# Substitutions in a minibinder designed against Antigen B

The target was Antigen B from Eubacteriales.

Target sequence: MLKKLSFVDLIAAVIALLKKNTTAKVYDFVPQDAPSPLIYIEAAGKEPNDTKAMFCEVYRVNIHAVAEPYKGNTAIYKLINEIEEALTEDITLPEGFSLVYQISDGVEAIYEEPETKEKHAVLPIRFKVAYGYKIK

Starting minibinder sequence: DVVYELARDLLERYEEEGVSDIALVKKEALELLSKNGASKRFINQISRAFKRGVNIHKKEPSGESELEIVIEVLLDVIDENA

Co-folded model of the target and the binder:
């Protein structure tokens, strides 16, 4: 029986990488009262996408960067850069799973949150993960 | 565009020639891409893809060659960045 990588395990791997390589607090949910700067991770979807040799899924994740309100945009730009630099290193997956690719899809949006005035960026990323091998 | 097609052509040529020294293939591929103006981002992606392909092959029970697995991984990366 082939077990697919769960979003729980994928999100944990992404959090671990970002905690290692950035200075911001990293969450797997939208924090209610946590101070900016912060990062939170959103599972956006997944679909099958086998290779010739491997059973694979592609996981789509949005990385959310949130920076201090009211003071120009330097803080959100710096946080984006920290995240982009962190993502030049591969995540580490649990035993039984192999990373086929990790592809950052740029910065989708930068905006100011209407209520808090915090600066917010969305950074989509895709992970292709092999969870089994096809027998010849 | 031109860089991505150069990468595909290079990898297909190595596969046709049956080159088995992955360290040499990696060195030559990265040098050629750098000389032809590939971005640092793309070079980083290709370098990591070589490592991933080698690690996958170590675990792979199907009997596919190391080069075949590495190229499969690299072509996925190239196609998704094109």
């Amino acid at each position: 029986m082939l077990k697919k990588l769960s979003f729980v395990d994928l999100i944990a791997a992404v959090i671990a990488l970002l905690k290692k390589n950035t200075t911001a607090k990293v969450y797997d949910f939208v924090p209610q009262d946590a101070p900016s700067p912060l990062i939170y991770i959103e599972a956006a979807g997944k679909e099958p996408n086998d290779t010739k040799a491997m059973f694979c899924e592609v996981y789509r994740v949005n990385i959310h960067a949130v920076a201090e309100p009211y003071k120009g945009n330097t803080a959100i730009y710096k946080l984006i850069n920290e995240i982009e630099e962190a993502l030049t290193e591969d995540i580490t997956l649990p035993e039984g799973f192999s990373l086929v690719y990790q592809i950052s899809d740029g910065v989708e949006a930068i905006y100011e949150e209407p209520e808090t005035k915090e600066k917010h960026a969305v950074l989509p990323i895709r992970f292709k993960v092999a969870y089994g091998y096809k027998i010849k | 565009d031109v860089v991505y097609e150069l990468a595909r052509d290079l990898l297909e040529r190595y596969e046709e020639e049956g080159v088995s020294d992955i360290a040499l293939v990696k060195k030559e591929a990265l040098e050629l891409l750098s000389k032809n103006g590939a971005s640092k981002r793309f070079i980083n992606q290709i370098s990591r893809a070589f490592k991933r392909g080698v690690n996958i092959h170590k675990k792979e029970p199907s009997g596919e060659s190391e080069l075949e697995i590495v190229i499969e991984v690299l072509l996925d990366v190239i196609d998704e960045n094109a």

All structures and binding effects described here were computed, not measured.

## 1. D76E

Binder D76, in helix 4, lay against target Y101 and K128 and formed a salt bridge with the lysine. With D76E the modelled interaction became stronger, and the variant became the parent sequence. The glutamate kept the bridge and touched target T51 and V100 in place of Y101, while binder V73 lost contact with V100. The extra methylene may have let the carboxylate meet K128 more comfortably.

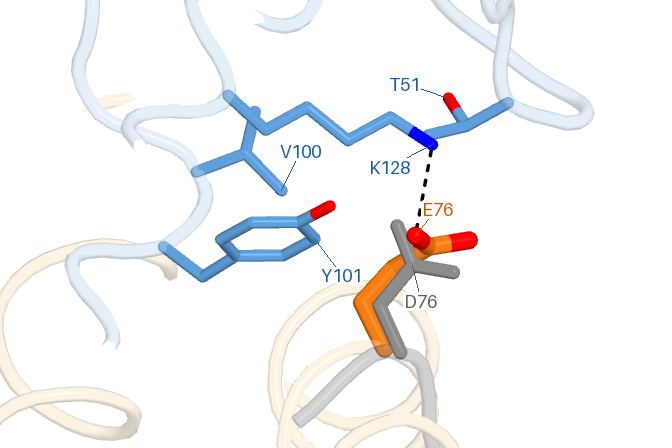
D76E with target T51, V100, Y101 and K128; close-ups show old side chains in gray, new ones in orange and target residues in blue. In every panel, a dashed line is a polar contact in that particular model; the text follows the consensus of the predictions, so the two can differ.

## 2. E80D

One turn along helix 4, binder E80 contacted target Y101 and I103 and paired with R126. E80D ranked worse and was dropped. Aspartate retained the salt bridge and the I103 contact but no longer reached Y101, suggesting that contact with the tyrosine mattered at this position.

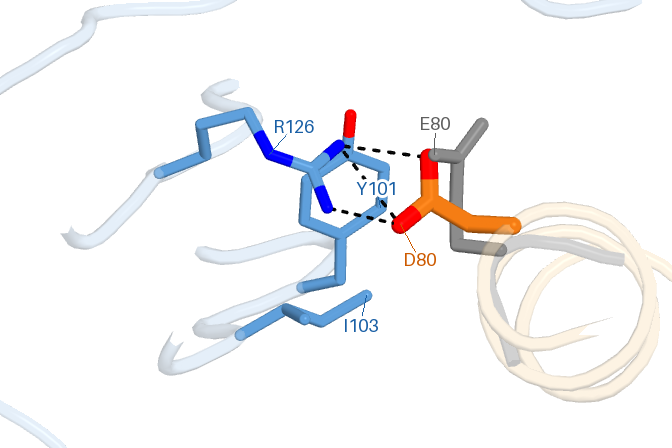
E80D with target Y101, I103 and R126.

## 3. E60M+E64D

In the binder loop between helices 3 and 4, E60 rested on target Y133, and E64 only grazed target K52, A53 and K136. The pair strengthened the modelled interaction and was carried forward. M60 kept the Y133 contact, binder K59 joined it, and D64 formed a salt bridge with K136. Either a nonpolar neighbour for the aromatic ring or the new charge pair could have accounted for the gain.

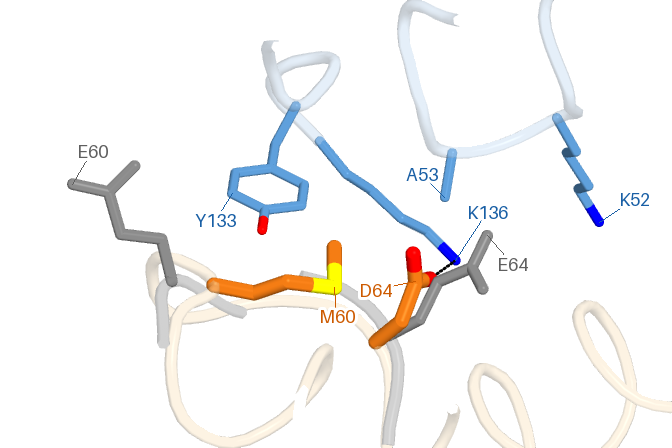
E60M+E64D with target K52, A53, Y133 and K136.

## 4. I56V+D64Y

Binder I56, in helix 3, sat against target M54 and S98, while D64 held the bridge to target K136. The variant ranked about level with the parent sequence, which was retained. The smaller V56 only brushed the target. Y64 gave up the bridge but lay against target A53 and K136, and binder E72 gained contact with target M54. Gains and losses may have cancelled.

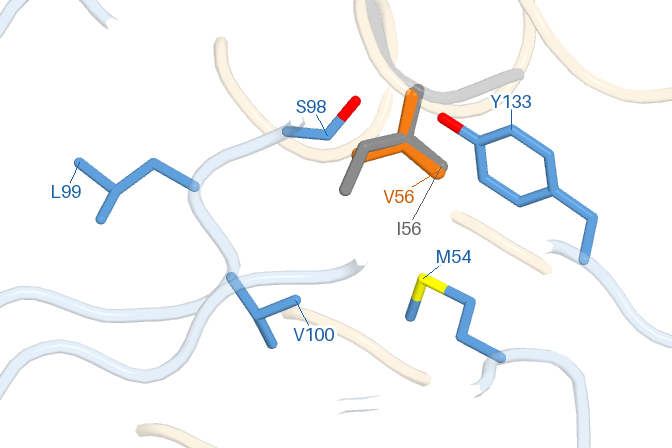
I56V with target M54, S98, L99, V100 and Y133.

## 5. Q45D+R52N+E72D

In binder helix 3, Q45 skimmed target Q102 and I103, while R52 paired with target D90, touched L99, V100 and Y101, and hydrogen-bonded to the V100 backbone. Binder E72, in helix 4, lay along target T51, K52 and A53, hydrogen-bonding to T51 and the backbone of the other two.

The modelled interaction became far weaker, and the variant was discarded. D45 had no lasting contact, N52 kept only L99 and a hydrogen bond to D90, and D72 kept only the bond to T51. Shortening all three side chains together probably cost too much, although no single one could be blamed.

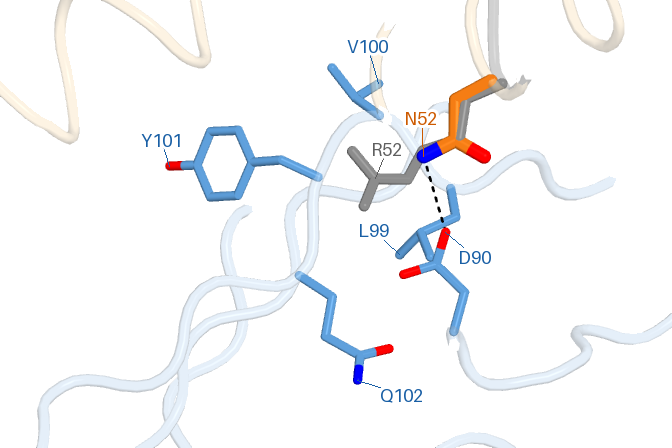
R52N with target D90, L99, V100, Y101 and Q102.

## 6. R48K+E68N+I69K

Binder R48, in helix 3, paired with target D90, touched T88 and E89, and hydrogen-bonded to the backbone of L87 and T88. In helix 4, binder E68 and I69 lightly touched target K136 and A53, respectively. This combination ranked worse and was not kept.

K48 retained only the bond to T88, N68 made no consistent contact, and K69 reached target Y133. Binder R52 also lost its hold on target V100. Lysine lacks the branched guanidinium group with which arginine engages several partners at once, a plausible but unisolated cause.

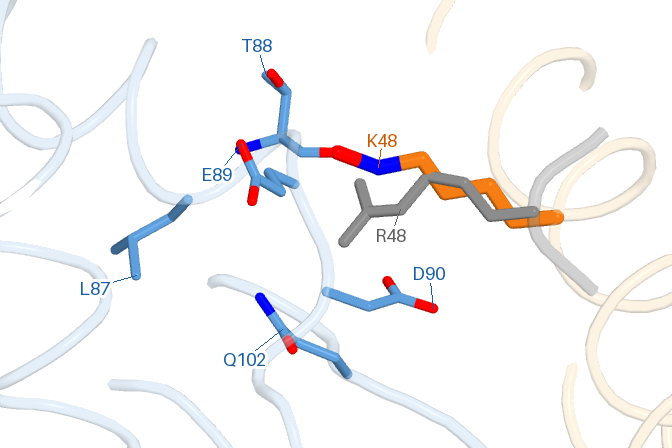
R48K with target L87, T88, E89, D90 and Q102.

## 7. R48E+E72G+E76M

These substitutions replaced binder R48, paired with target D90; E72, bound along target T51 to A53; and E76, paired with target K128. The variant ranked far worse and was rejected. It could not be placed reliably on the target, so its contacts were unknown. An acid facing D90, a helix-destabilizing glycine and the lost polar partner for K128 could each have contributed.

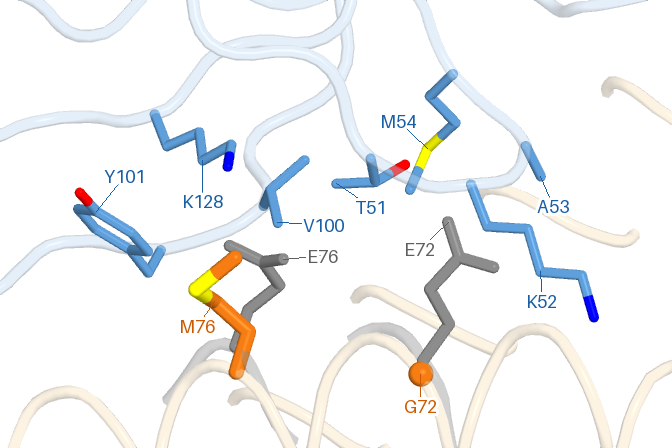
E72G+E76M, laid onto the earlier design's pose, with target T51, K52, A53, M54, V100, Y101 and K128.

## 8. A7L+E76S+E80A

Binder A7, in helix 1, had no regular contact with the target. Binder E76 touched target T51 and V100 and paired with K128, while E80 touched target Y101 and I103 and paired with R126. The modelled interaction grew stronger, making this variant the parent sequence.

L7 stayed out of the interface. S76 hydrogen-bonded to K128, A80 bonded to R126 through its own backbone, and both lay against Y101. Binder Q45 gained contact with target I103, and binder I56 and V73 with target V100, although binder R48 lost some contacts. Smaller side chains may have seated helix 4 better, outweighing the lost salt bridges, but an indirect effect of L7 was not excluded.

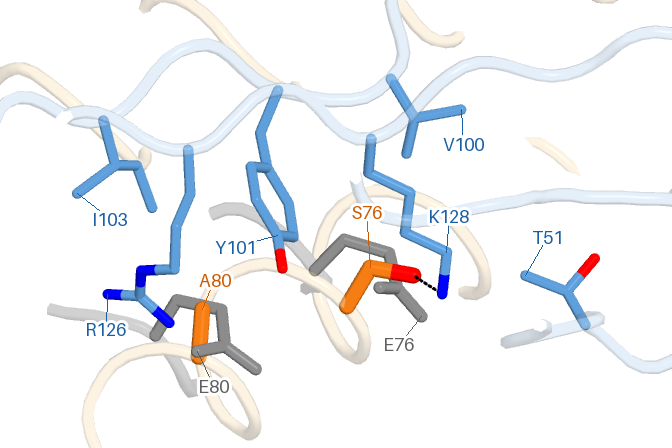
E76S+E80A with target T51, V100, Y101, I103, R126 and K128.

## 9. R52L+S76L+V77W

Binder R52 paired with target D90 and touched L99. Binder S76 bonded to target K128 and, like its neighbour V77, contacted target Y101. The result ranked far below the parent sequence, which was kept.

L52 retained only L99, while L76 shifted to target T51 and W77 to target I103, both leaving Y101. Binder R41 lost its bond to the target S104 backbone. Added bulk may have displaced helix 4, and neither leucine could replace the polar bonds it removed.

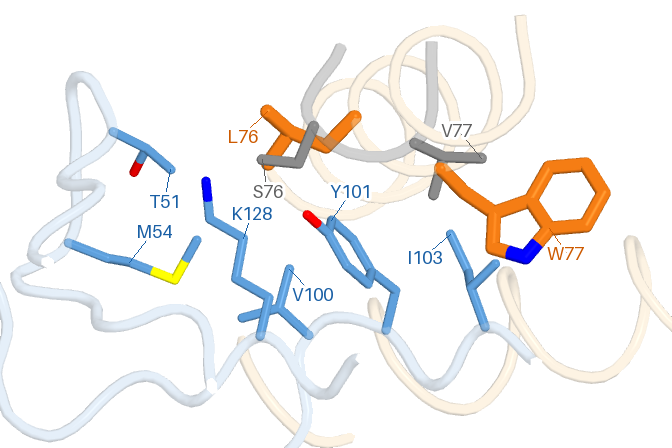
S76L+V77W with target T51, M54, V100, Y101, I103 and K128.

## 10. R52N

This step changed only binder R52, the partner of target D90 and L99. The modelled interaction was essentially unchanged, and the parent sequence stood. N52 traded those contacts for a hydrogen bond to the target V100 backbone, while binder R48 lost its bond to target T88. The salt bridge from position 52 thus appeared dispensable here, perhaps because R48 also paired with D90.

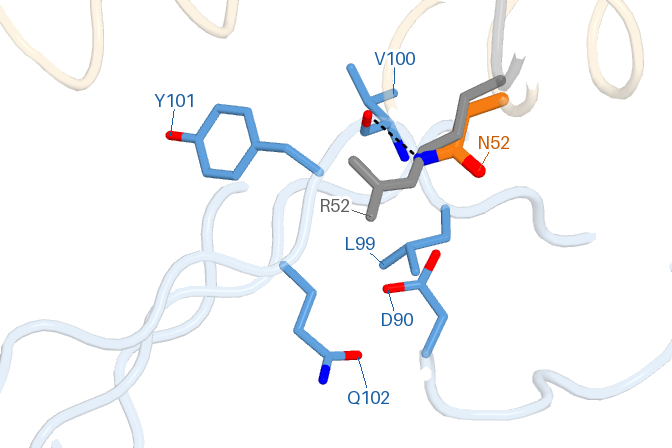
R52N with target D90, L99, V100, Y101 and Q102.

## 11. Q45D+R52N+N81H

Binder Q45 rested on target I103, R52 contacted target D90 and L99, and N81, near the end of helix 4, grazed I103. The ranking hardly moved, and the variant was not adopted. N52 again bonded to the target V100 backbone, while D45 and H81 made only glancing contacts. Positions 45 and 81 seemed peripheral enough to tolerate these changes.

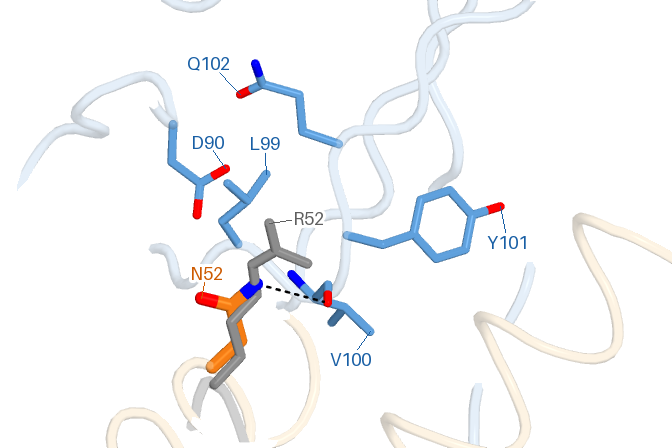
R52N with target D90, L99, V100, Y101 and Q102.

## 12. E68Y+I69F+A80Y

In this parent sequence, binder E68 paired with target K136, I69 brushed target A53, and A80 contacted target Y101 and R126. The three aromatic substitutions weakened the modelled interaction and were discarded.

Y68 touched target A53, F69 touched M54 and Y133, and Y80 spread over Y101, I103 and R126 and hydrogen-bonded to D105. These additions apparently failed to offset the loss of the E68 salt bridge and of contacts elsewhere, including binder I56 with target V100.

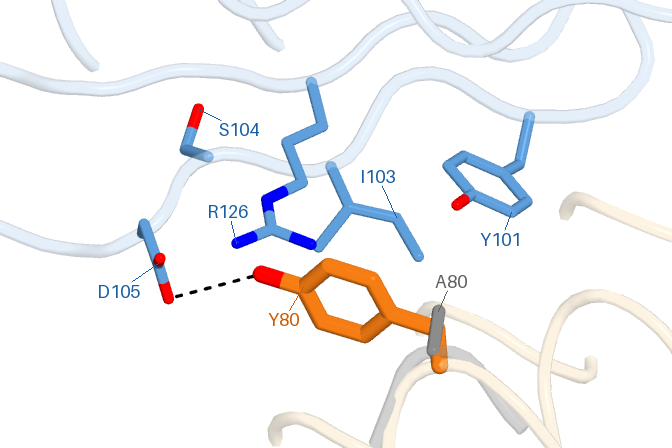
A80Y with target Y101, I103, S104, D105 and R126.

## 13. R41K+E72D

Binder R41, in helix 3, bonded to the target S104 backbone and paired with D105, while binder E72 gripped target T51 to A53. The variant ranked much like the parent sequence and did not replace it. K41 kept the S104 bond without the salt bridge, and D72 still hydrogen-bonded to T51 and the K52 and A53 backbone. Preserving these bonds was probably sufficient.

Each substitution from step 5 had now been tolerated in another setting, so that loss may have depended on the combination or on the earlier parent sequence.

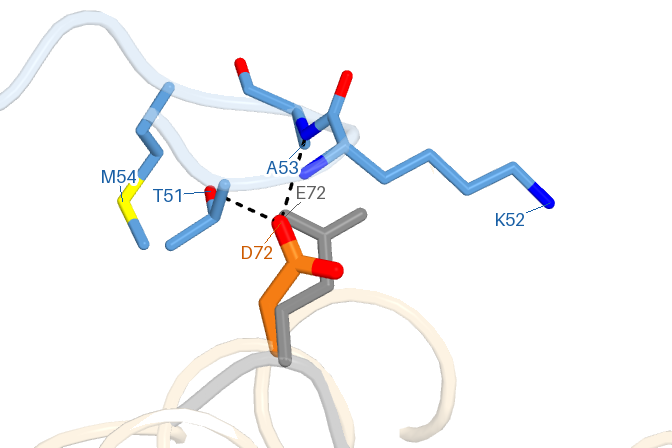
E72D with target T51, K52, A53 and M54.

## 14. S76Y+N81F

Binder S76 contacted target Y101 and bonded to K128, whereas N81 only skimmed target I103. A far weaker modelled interaction followed, and the variant was set aside. F81 settled against I103, but Y76 touched only target T51, and binder E72 lost its close fit against target K52 and A53. As in step 9, a bulky residue at 76 had abandoned Y101 and K128, making it the likelier cause, though not an isolated one.

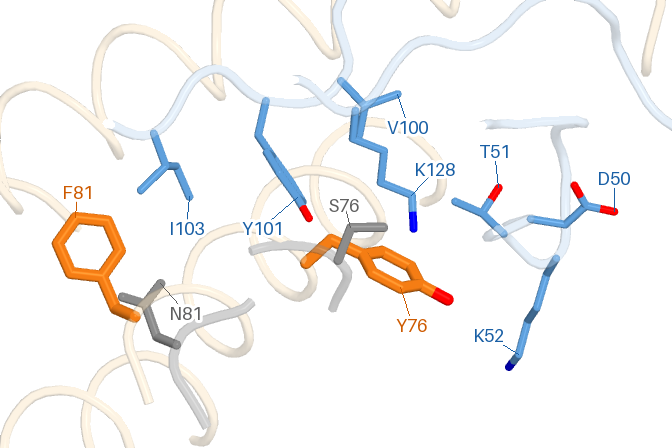
S76Y+N81F with target D50, T51, K52, V100, Y101, I103 and K128.

## 15. M60E+D64E+A80E

These substitutions restored the starting glutamates at binder M60, which touched target Y133; D64, which paired with target K136; and A80, which contacted target Y101 and R126. The variant ranked far worse and was dropped.

E60 still touched Y133, E64 still paired with K136, and E80 gained a salt bridge to R126 and a hydrogen bond to Y101. Although binder Q45 lost target I103, the contacts did not explain so large a decline. The cost of removing water from additional charged groups was one possibility.

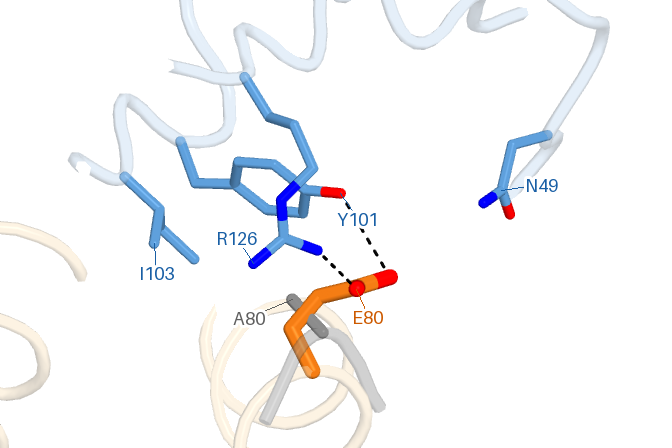
A80E with target N49, Y101, I103 and R126.

## 16. R52H+M60T+V77Y

Binder R52 contacted target D90 and L99, M60 lay on target Y133, and V77 on target Y101. The modelled interaction weakened greatly, leaving the parent sequence in place. H52 hydrogen-bonded to D90 and the target V100 backbone, T60 scarcely reached Y133, and Y77 touched Y101 and I103. Because position 52 had accepted asparagine, reduced cover of Y133 or crowding at 77 seemed likelier causes, but neither was tested alone.

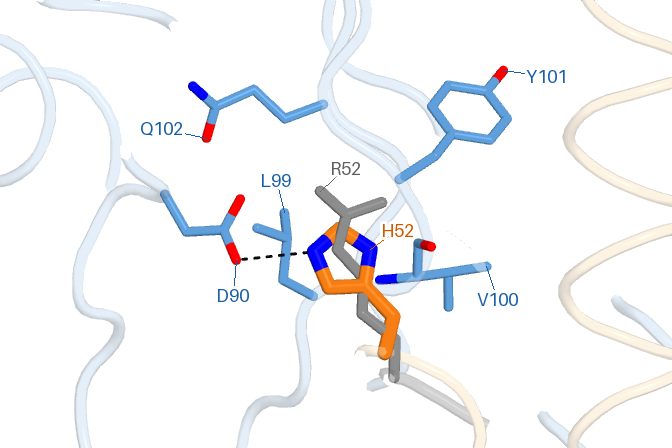
R52H with target D90, L99, V100, Y101 and Q102.

## Final design and target preferences

The best design came from step 8 and differed from the start by A7L+E60M+E64D+D76S+E80A. It ranked far better than the starting sequence, and its interface was predicted with confidence.

Final minibinder sequence: DVVYELLRDLLERYEEEGVSDIALVKKEALELLSKNGASKRFINQISRAFKRGVNIHKKMPSGDSELEIVIEVLLSVIDANA

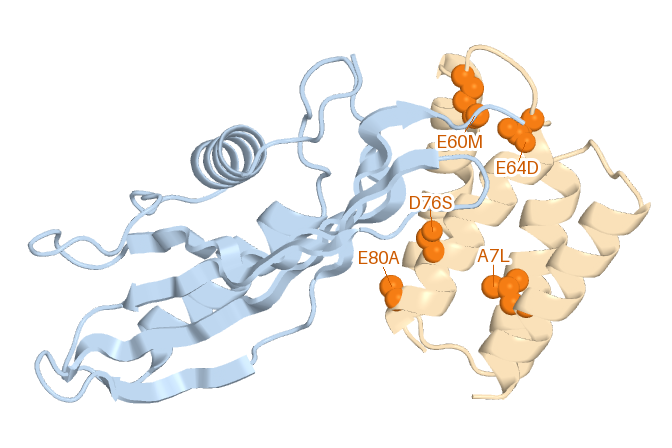
The final complex, with the target in pale blue, the binder in pale orange and side chains differing from the start as orange spheres.

The predictions favoured an interface carried by binder helices 3 and 4 and their connecting loop. In helix 3, they favoured arginine at 48 for target D90 and the T88 backbone, an aliphatic residue at 56 near target M54 and V100, and a basic residue at 41 for target S104. Position 52 accepted arginine or asparagine in the final background. In the loop, methionine at 60 beside target Y133 was favoured together with aspartate at 64 beside target K136.

In helix 4, the predictions favoured acids at 68 for target K136 and at 72 for the target T51 to A53 segment. Compact residues suited the surface around target V100 and Y101: valine at 73 and 77, serine at 76 bonding to target K128, and alanine at 80 near target R126.

The changes to avoid, judged mostly from combined substitutions, were replacing R48, placing large hydrophobic or aromatic side chains at 76, 77 or 80, and restoring the glutamates at 60, 64 and 80 together. Extra contacts or salt bridges did not by themselves bring stronger predicted binding.